Nanobody substitutions against a Bacilli dihydrofolate reductase

The surface covered by this nanobody, on a dihydrofolate reductase from Bacilli, comprised a helical face with exposed aromatic side chains, the loops beside it, and a largely hydrophobic stretch of strands. All structures and outcomes described here were predicted by a model, and none was measured.

Target sequence: MTGKISLSLVQSLDGYVADRNYATEFAEGYPGPNLKDVYSQENPFDMFKFYQETTIIVMGARTYRQGYAQGFPKQDIYVVTDQDPANQGRIHFVKARRIVKLMLAKKKQGHQIYILGGAMTANLFIKEQAIDRYMIATVPYILGTGRRLFYPQAQQIPLQLDQVDVMGGMTLQIYSPRP

Starting nanobody sequence: QVQLVESGGGLVQAGGSLRLSCAASGRTSSIEAMGWFRQAQGKEREFVATIDVKTGRTYYTNSVKGRFTISRDDATNTVYLQMNSLKPEDTAIYYCAAWEPRYFVGGIPGVFEVYWGQGTQVTVSS

Predicted structure:
Amino acid sequence: MTGKISLSLVQSLDGYVADRNYATEFAEGYPGPNLKDVYSQENPFDMFKFYQETTIIVMGARTYRQGYAQGFPKQDIYVVTDQDPANQGRIHFVKARRIVKLMLAKKKQGHQIYILGGAMTANLFIKEQAIDRYMIATVPYILGTGRRLFYPQAQQIPLQLDQVDVMGGMTLQIYSPRP
Amino acid sequence: QVQLVESGGGLVQAGGSLRLSCAASGRTSSIEAMGWFRQAQGKEREFVATIDVKTGRTYYTNSVKGRFTISRDDATNTVYLQMNSLKPEDTAIYYCAAWEPRYFVGGIPGVFEVYWGQGTQVTVSS
Repeated sequence: MTGKISLSLVQSLDGYVADRNYATEFAEGYPGPNLKDVYSQENPFDMFKFYQETTIIVMGARTYRQGYAQGFPKQDIYVVTDQDPANQGRIHFVKARRIVKLMLAKKKQGHQIYILGGAMTANLFIKEQAIDRYMIATVPYILGTGRRLFYPQAQQIPLQLDQVDVMGGMTLQIYSPRP
Repeated sequence: QVQLVESGGGLVQAGGSLRLSCAASGRTSSIEAMGWFRQAQGKEREFVATIDVKTGRTYYTNSVKGRFTISRDDATNTVYLQMNSLKPEDTAIYYCAAWEPRYFVGGIPGVFEVYWGQGTQVTVSS
């Protein structure tokens, strides 16, 4: 069975994933007093099931230095860097120019792959149209400036909307490429 | 903070059974899953089993399916690993783990903080 390459991020209403100083304190929902959770599918998104089924995590060098690999003790970790350190057990270091082709090969082997971020690493996959599932949460902030998930693209990337959930005063939208 | 305390390890003959326990204490209300990893001498820590606190769904590494059973007592925040038909290759330090959802800071959902116990030795003699 072929795997999937998934990208998940939390963004402000105006499309930022961090302020210009990489601060992210805004990344929570804030429900109005009468808002109830609403699910467009019979089963809401199950974060632990997603985590448990994920076999490979891809992250950038900055994300790795911040210690995010510690939250993924089960998975193989691929760190995107132009440095050339030796691999360390389940932690692999791969250059940016090679990571997308490598992950496409791992996907064909049945791996479930999560692109953790940051934005530069995610855009290596977006640019190649290699993302099978976009899982984007929108939180109720207008930041006005900051760092974007999506870099300028040479071409539009058509998507279909597969799921919309309202949870705890934020929305989750799940998209896939159009067939 | 979450503290995890394992018990039930020991020496057992091949084909025998052991039951490991892990009690969680502290700020446990946000724990979404608990489970077990093991580390054999000279090897990396490897996944054994998890149980989802909300749904009761279980996951096992292939080498233990059919022999090990993970379960949880909601009232006591205790997870168990029943290990049957033990083999010498099951010899390892067994670590309890607990997953708390974290890291919405940075716009990265699906990230967990993982808490670890001190480990309990299981030795299976041939």

Numbering runs sequentially along each chain and follows no antibody scheme. At the start, the binder's CDR1 and CDR2 met the target helix around Phe48 and Gln52. CDR3 stretched from that helix to the strands bearing Val10, Tyr114 and Leu116, while the framework covered the target's Pro73 and Lys74. Each design was built on, and compared with, the best one so far, called the reference.

The first design, D52E, lengthened a CDR2 aspartate that rested against the target's Phe48, close to the like charge of Asp46. My read of the prediction was a probable loss in affinity, and the starting design remained the reference. Glu52 kept the Phe48 contact and escaped the nearby charge, but CDR3 lost contacts with the target's Leu9 and Val10. The longer side chain may have fitted less well beside the ring.

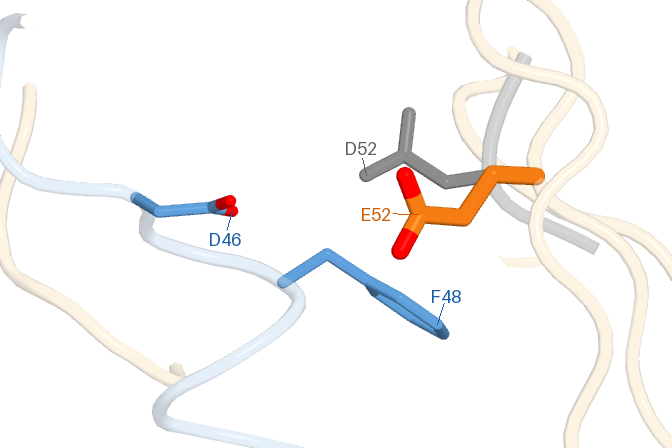
D52E beside the target's Asp46 and Phe48, with the old side chain in gray, the new one in orange and target residues in blue. Only one of the repeated predictions is pictured each time, with dashes for its possible hydrogen bonds; a bond that most other predictions lack is treated as absent in the text.

W99F replaced a CDR3 tryptophan that lay against the target's Phe48 and Tyr51 and hydrogen-bonded to the latter. The predicted binding outcome was a gain, and this became the reference. Phe99 kept both aromatic partners without the hydrogen bond. The binder's Tyr59 also reached Phe48, and its Tyr103 reached the target's Met167 and Met170. The smaller ring probably let its neighbors settle against the target. The same Leu9 and Val10 contacts disappeared as with D52E, so their loss alone did not decide either result.

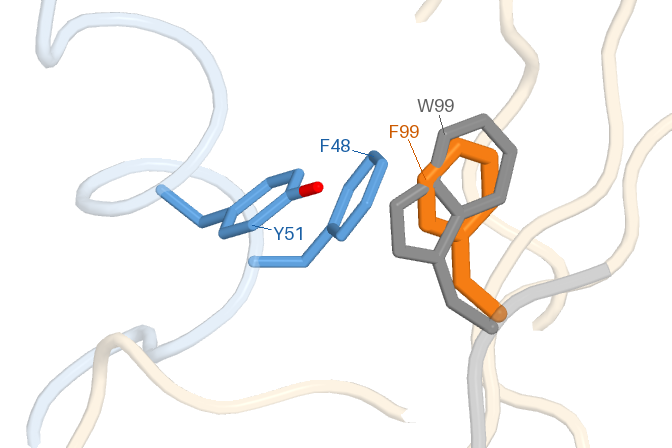
W99F with the target's Phe48 and Tyr51.

T50S+Y59H+F99L changed three residues around the target's Phe48. In CDR2, Thr50 and Tyr59 also touched the target's Gln52, with Thr50 forming a hydrogen bond, while Phe99 touched Tyr51. Introduced into this binder, the combination was a large predicted setback and was dropped. The model could not place the variant reliably, leaving no new contacts to read. Shrinking all three side chains may have left the helix poorly covered, but no single substitution could be blamed.

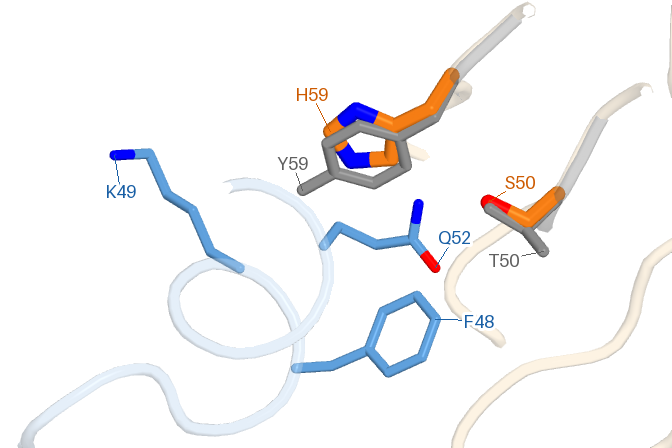
Y59H and T50S near the target's Phe48, Lys49 and Gln52, with the variant overlaid on the earlier design's pose.

E32D+A33G+I108L altered two loops. In CDR1, Glu32 only grazed the target's Phe48, while Ala33 sat against it. In CDR3, Ile108 had by then only faint contact with the target's Ser8, Leu9, Val10 and Tyr114. The model suggested that this binder might well hold the target more avidly, and all three substitutions were carried forward. Asp32 now met Phe48, while Gly33, Thr50 and Tyr59 drew away from that ring. Leu108 lay against the target's Leu116, a natural hydrophobic pairing. Either local rearrangement could have helped, and this design did not separate them.

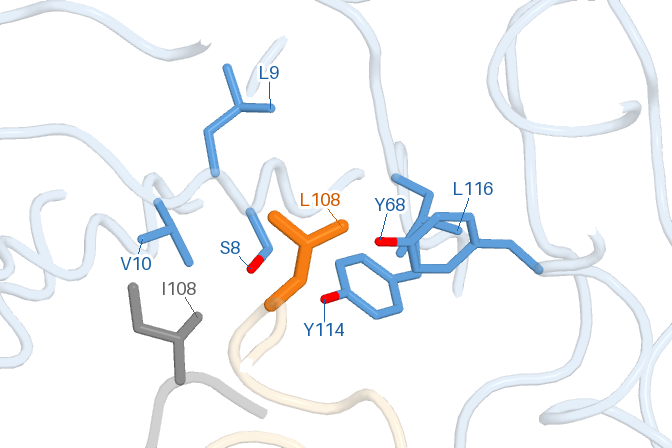
I108L among the target's Ser8, Leu9, Val10, Tyr68, Tyr114 and Leu116, with the old binder overlaid on the new pose.

F112W enlarged a CDR3 ring that touched the target's Met47, Phe48 and Tyr51. The model said it strengthened the interface, and it joined the reference. Trp112 kept Met47 and Tyr51 and exchanged Phe48 for the target's Phe72. Nearby, the backbone of the binder's Gly110 gained a hydrogen bond to the target's Tyr114, and Val111 reached Leu116. The broader indole probably spanned this hydrophobic patch better and steadied the adjoining loop.

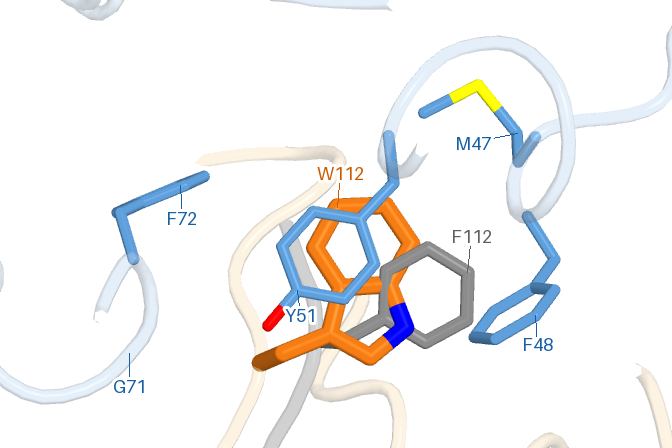
F112W with the target's Met47, Phe48, Tyr51, Gly71 and Phe72.

R57T shortened a CDR2 arginine that lay along the target's Lys49 and, in the starting design, had formed a salt bridge with Asp46. With R57T, predicted binding weakened, so the arginine stayed. Thr57 found no stable partner, and new contacts from the binder's Phe99 to Pro73 and Trp112 to Phe48 did not compensate. Threonine was probably too short to reach the helix, and it also removed a positive charge from an acidic neighborhood.

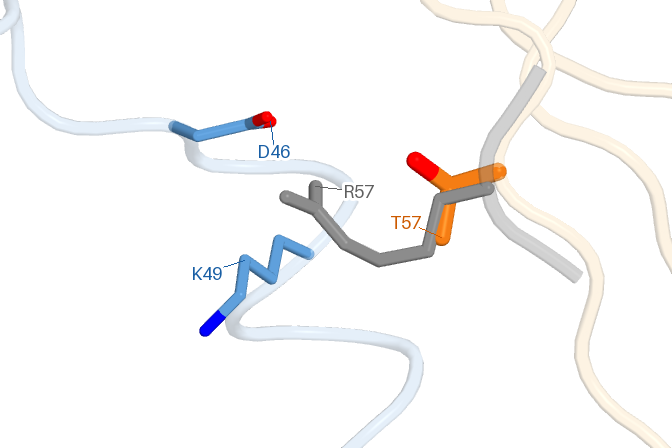
R57T near the target's Asp46 and Lys49.

D52N+Y59F+L108T changed the binder's Asp52, beside the target's Asp46 and Phe48; Tyr59, against Gln52; and Leu108, against Tyr68 and Leu116. I read the prediction as a probable large loss in affinity, and the reference stood. Asn52 replaced a charge repulsion with a hydrogen bond to Asp46, and Phe59 added contact with the target's Lys74. However, Thr108 lost Tyr68, the binder's Arg57 moved near the like charge of Lys49, and Thr50 and Glu44 lost contacts with the target's Gln52 and Gly89, respectively. A small polar residue in the hydrophobic site at 108 was a plausible cause, though it was never tested alone.

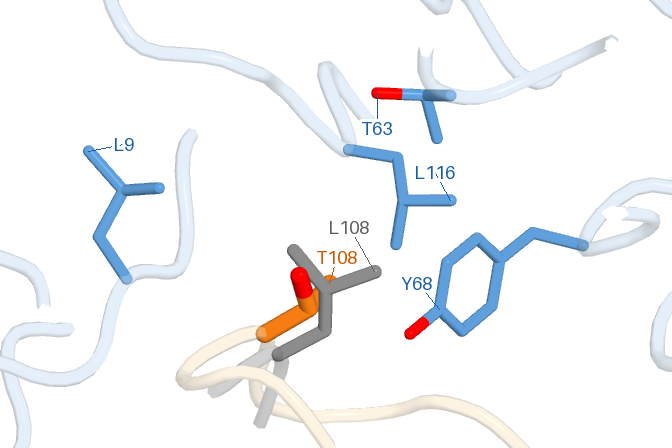
L108T with the target's Leu9, Thr63, Tyr68 and Leu116.

G106R added a long, charged side chain to a CDR3 glycine whose backbone hydrogen-bonded to the target's Thr24 and Glu28. Against the reference, the computed binding outcome was a wash, and the glycine was kept. Arg106 instead lay against the target's Asp19 and formed a backbone hydrogen bond with Arg20. The loop appeared to have traded one set of polar contacts for another of similar value.

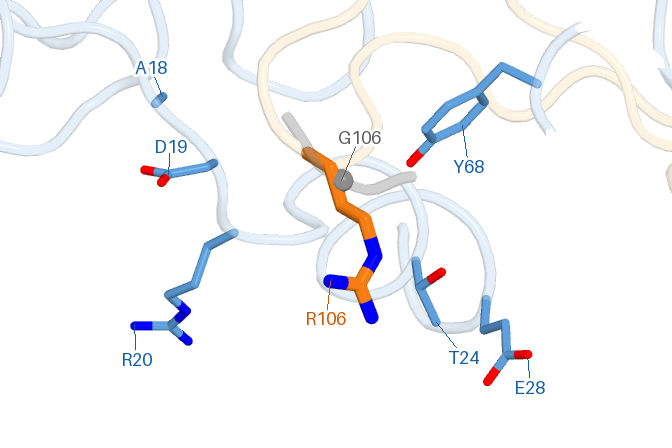
G106R with the target's Ala18, Asp19, Arg20, Thr24, Glu28 and Tyr68.

G110N replaced the CDR3 glycine whose backbone bonded to the target's Tyr114. It was predicted to be a neutral change for binding and was not adopted. Asn110 preserved that hydrogen bond and added contact with the target's Met47. The useful interaction here probably belonged to the main chain, with a polar amide gaining little from a nonpolar neighbor.

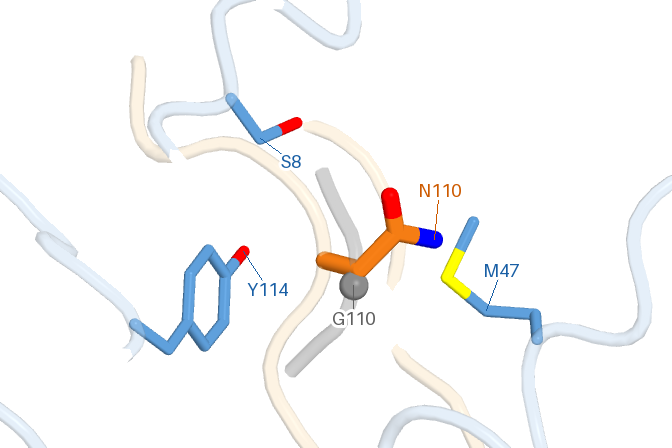
G110N with the target's Ser8, Met47 and Tyr114.

D32E restored the original CDR1 glutamate in place of the aspartate touching the target's Phe48. By the model's estimate, the binder might well hold the target just as before, and Asp32 stayed. Glu32 only brushed Phe48, while the binder's Trp112 regained that ring and CDR3 lost contacts with the target's Ala27, Tyr114 and Leu116. This suggested that the earlier gain from E32D+A33G+I108L owed more to positions 33 or 108 than to 32.

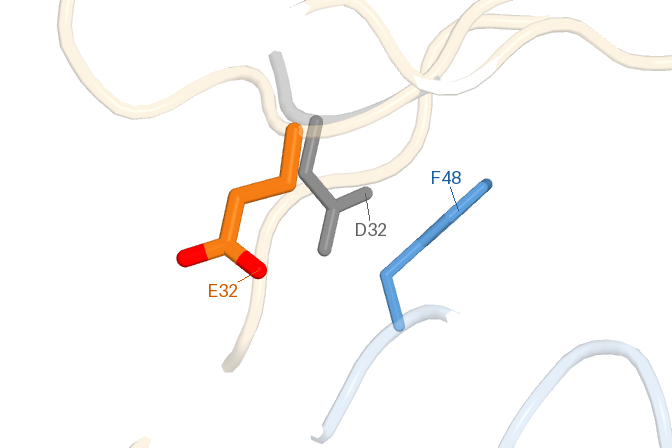
D32E beside the target's Phe48.

T50I+L108I+P109K changed Thr50, hydrogen-bonded to the target's Gln52; Leu108, against Tyr68 and Leu116; and Pro109, which lay along Ser8, Leu9 and Val10 with a backbone bond to Tyr114. The model indicated a weaker interface, and the set was discarded. Ile50 touched Phe48 and Gln52 but could not make the hydrogen bond, and Ile108 lost Tyr68. Lys109 kept Val10 and the backbone bond but left Ser8 and Leu9, while the binder's Trp112 lost the target's Phe72. Any of these losses could have contributed, as could giving up proline's rigidity.

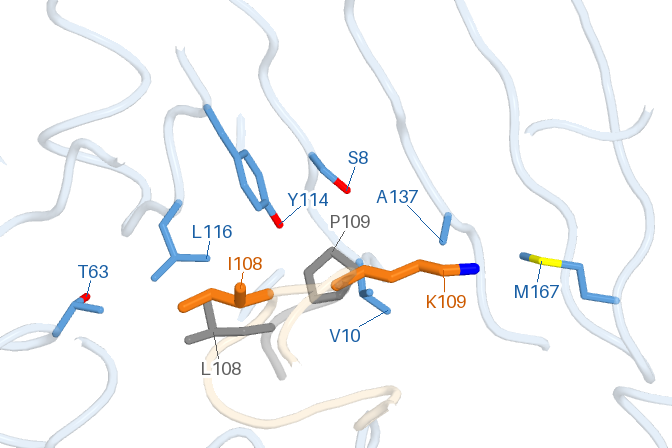
P109K and L108I with the target's Ser8, Val10, Thr63, Tyr114, Leu116, Ala137 and Met167.

F99W put tryptophan back where the binder's Phe99 met the target's Phe48 and Tyr51. With F99W, predicted binding weakened sharply, and Phe99 was retained. No dependable pose emerged. The direction agreed with the earlier W99F result, but the starting design had accommodated tryptophan here. Substitutions adopted since, perhaps the bulky Trp112 on the same helix, may have left less room for it.

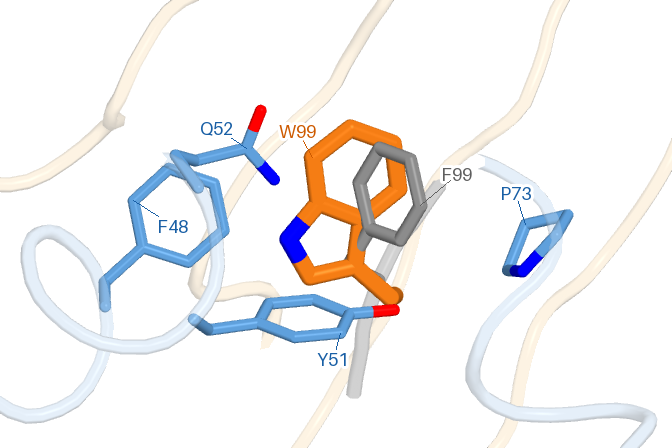
F99W near the target's Phe48, Tyr51, Gln52 and Pro73, with the variant overlaid on the earlier design's pose.

G33F placed an aromatic ring at the CDR1 glycine that only skimmed the target's Phe48. My read of the model was a probable large drop in affinity, so Gly33 stayed. The variant had no trustworthy placement on the target. Since both alanine and glycine had been accommodated, the likely explanation was too little space for a ring between the binder and the helix.

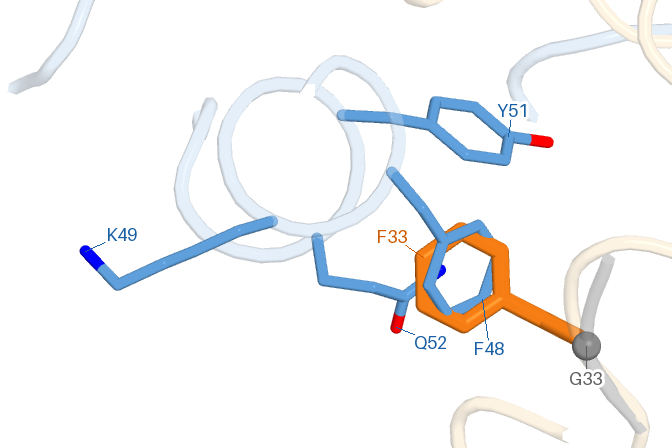
G33F near the target's Phe48, Lys49, Tyr51 and Gln52, with the variant overlaid on the earlier design's pose.

Y103I replaced a CDR3 tyrosine that touched the target's Met47. The predicted outcome for binding was about even with the reference, which kept its tyrosine. Ile103 contacted the target's Met170 instead. Exchanging one methionine partner for another suggested that this position could use hydrophobic contact without needing a ring or hydroxyl.

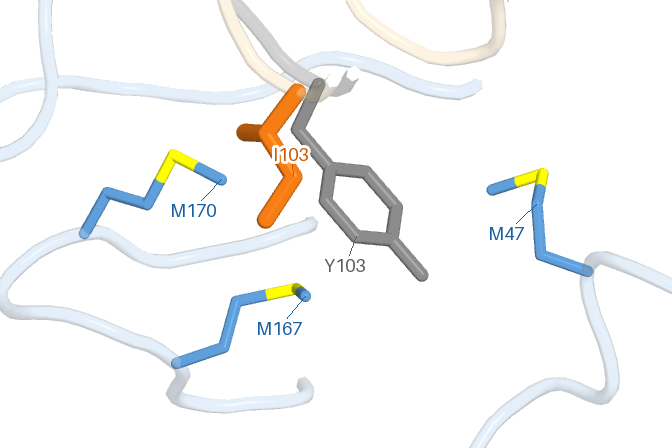
Y103I with the target's Met47, Met167 and Met170.

D52R reversed the charge of the CDR2 aspartate beside the target's Asp46 and Phe48. In this binder it was a major setback for predicted binding and was rejected. Although arginine might have paired with Asp46, the model found no convincing arrangement for the complex. Taken with D52E, this suggested that a longer side chain fitted poorly here whichever charge it carried.

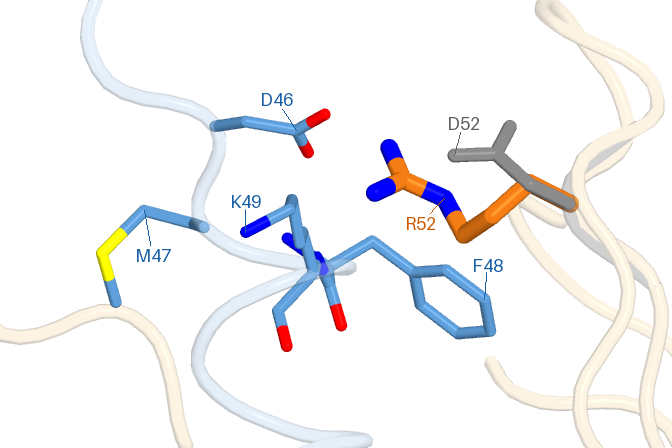
D52R near the target's Asp46, Met47, Phe48 and Lys49, with the variant overlaid on the earlier design's pose.

G106L put a branched hydrophobic side chain on the CDR3 glycine that bonded through its backbone to the target's Thr24 and Glu28. The prediction was that the binder might well hold the target less avidly, and the reference was unchanged. Leu106 touched the target's Ala18 and Tyr22 but made neither hydrogen bond. The binder's Phe104, Val105 and Leu108 also lost contact with the target's Ala27, Tyr68 and Leu116, respectively. Because arginine had been tolerated, bulk alone was an unlikely cause. Leucine more probably displaced the loop without supplying a replacement polar contact.

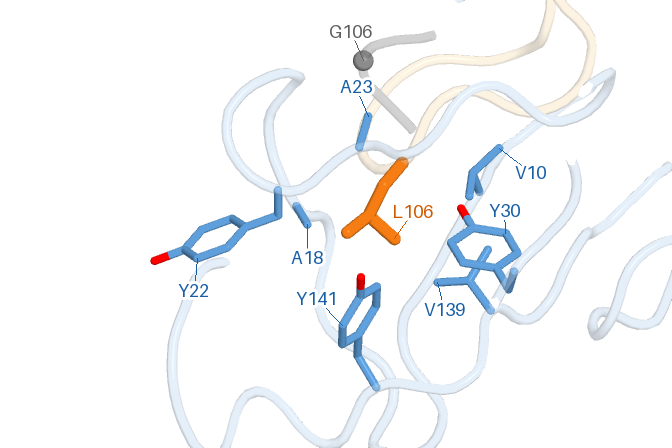
G106L with the target's Val10, Ala18, Tyr22, Ala23, Tyr30, Val139 and Tyr141, with the old binder overlaid on the new pose.

The best design overall carried E32D+A33G+W99F+I108L+F112W. Its predicted binding was far better than that of the starting nanobody, and its interface was modelled with confidence.

Final nanobody sequence: QVQLVESGGGLVQAGGSLRLSCAASGRTSSIDGMGWFRQAQGKEREFVATIDVKTGRTYYTNSVKGRFTISRDDATNTVYLQMNSLKPEDTAIYYCAAFEPRYFVGGLPGVWEVYWGQGTQVTVSS

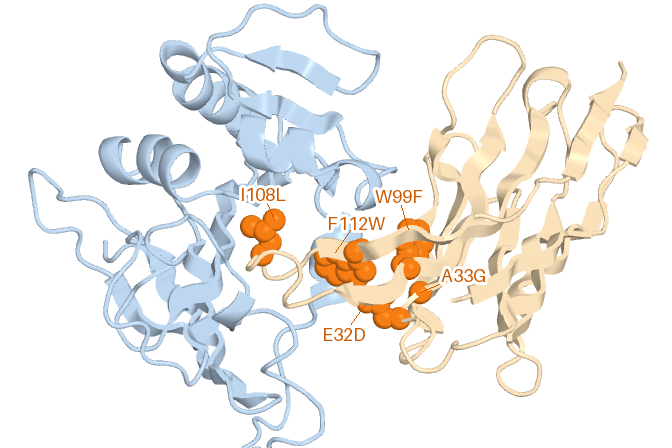
The whole final complex, with the target in pale blue, the binder in pale orange and side chains that differ from the start as orange spheres.

For this target, the predictions favored well-fitted aromatic rings over the patch formed by Met47, Phe48, Tyr51 and Phe72: phenylalanine at binder position 99 and tryptophan at 112. Along the helix, they favored a small residue at 33, the short aspartate at 52 despite its charge, and the long arginine at 57. The best design also kept Thr50 and Tyr59 against the target's Gln52, Leu108 against Tyr68 and Leu116, and Pro109 along the strand, although these were only changed in combinations. Its CDR3 backbone hydrogen-bonded to the target's Thr24, Glu28, Tyr68 and Tyr114, and the untested framework contacts covered Pro73 and Lys74.

Binder positions 32, 103 and 110 accepted the alternatives tried with no predicted gain, as did 106 with arginine. The predictions argued against a large ring at 33, tryptophan at 99, longer side chains at 52, shortening 57 and leucine at 106. Around the target's Phe48, they generally favored a side chain of the right size over one that offered an extra hydrogen bond or a complementary charge.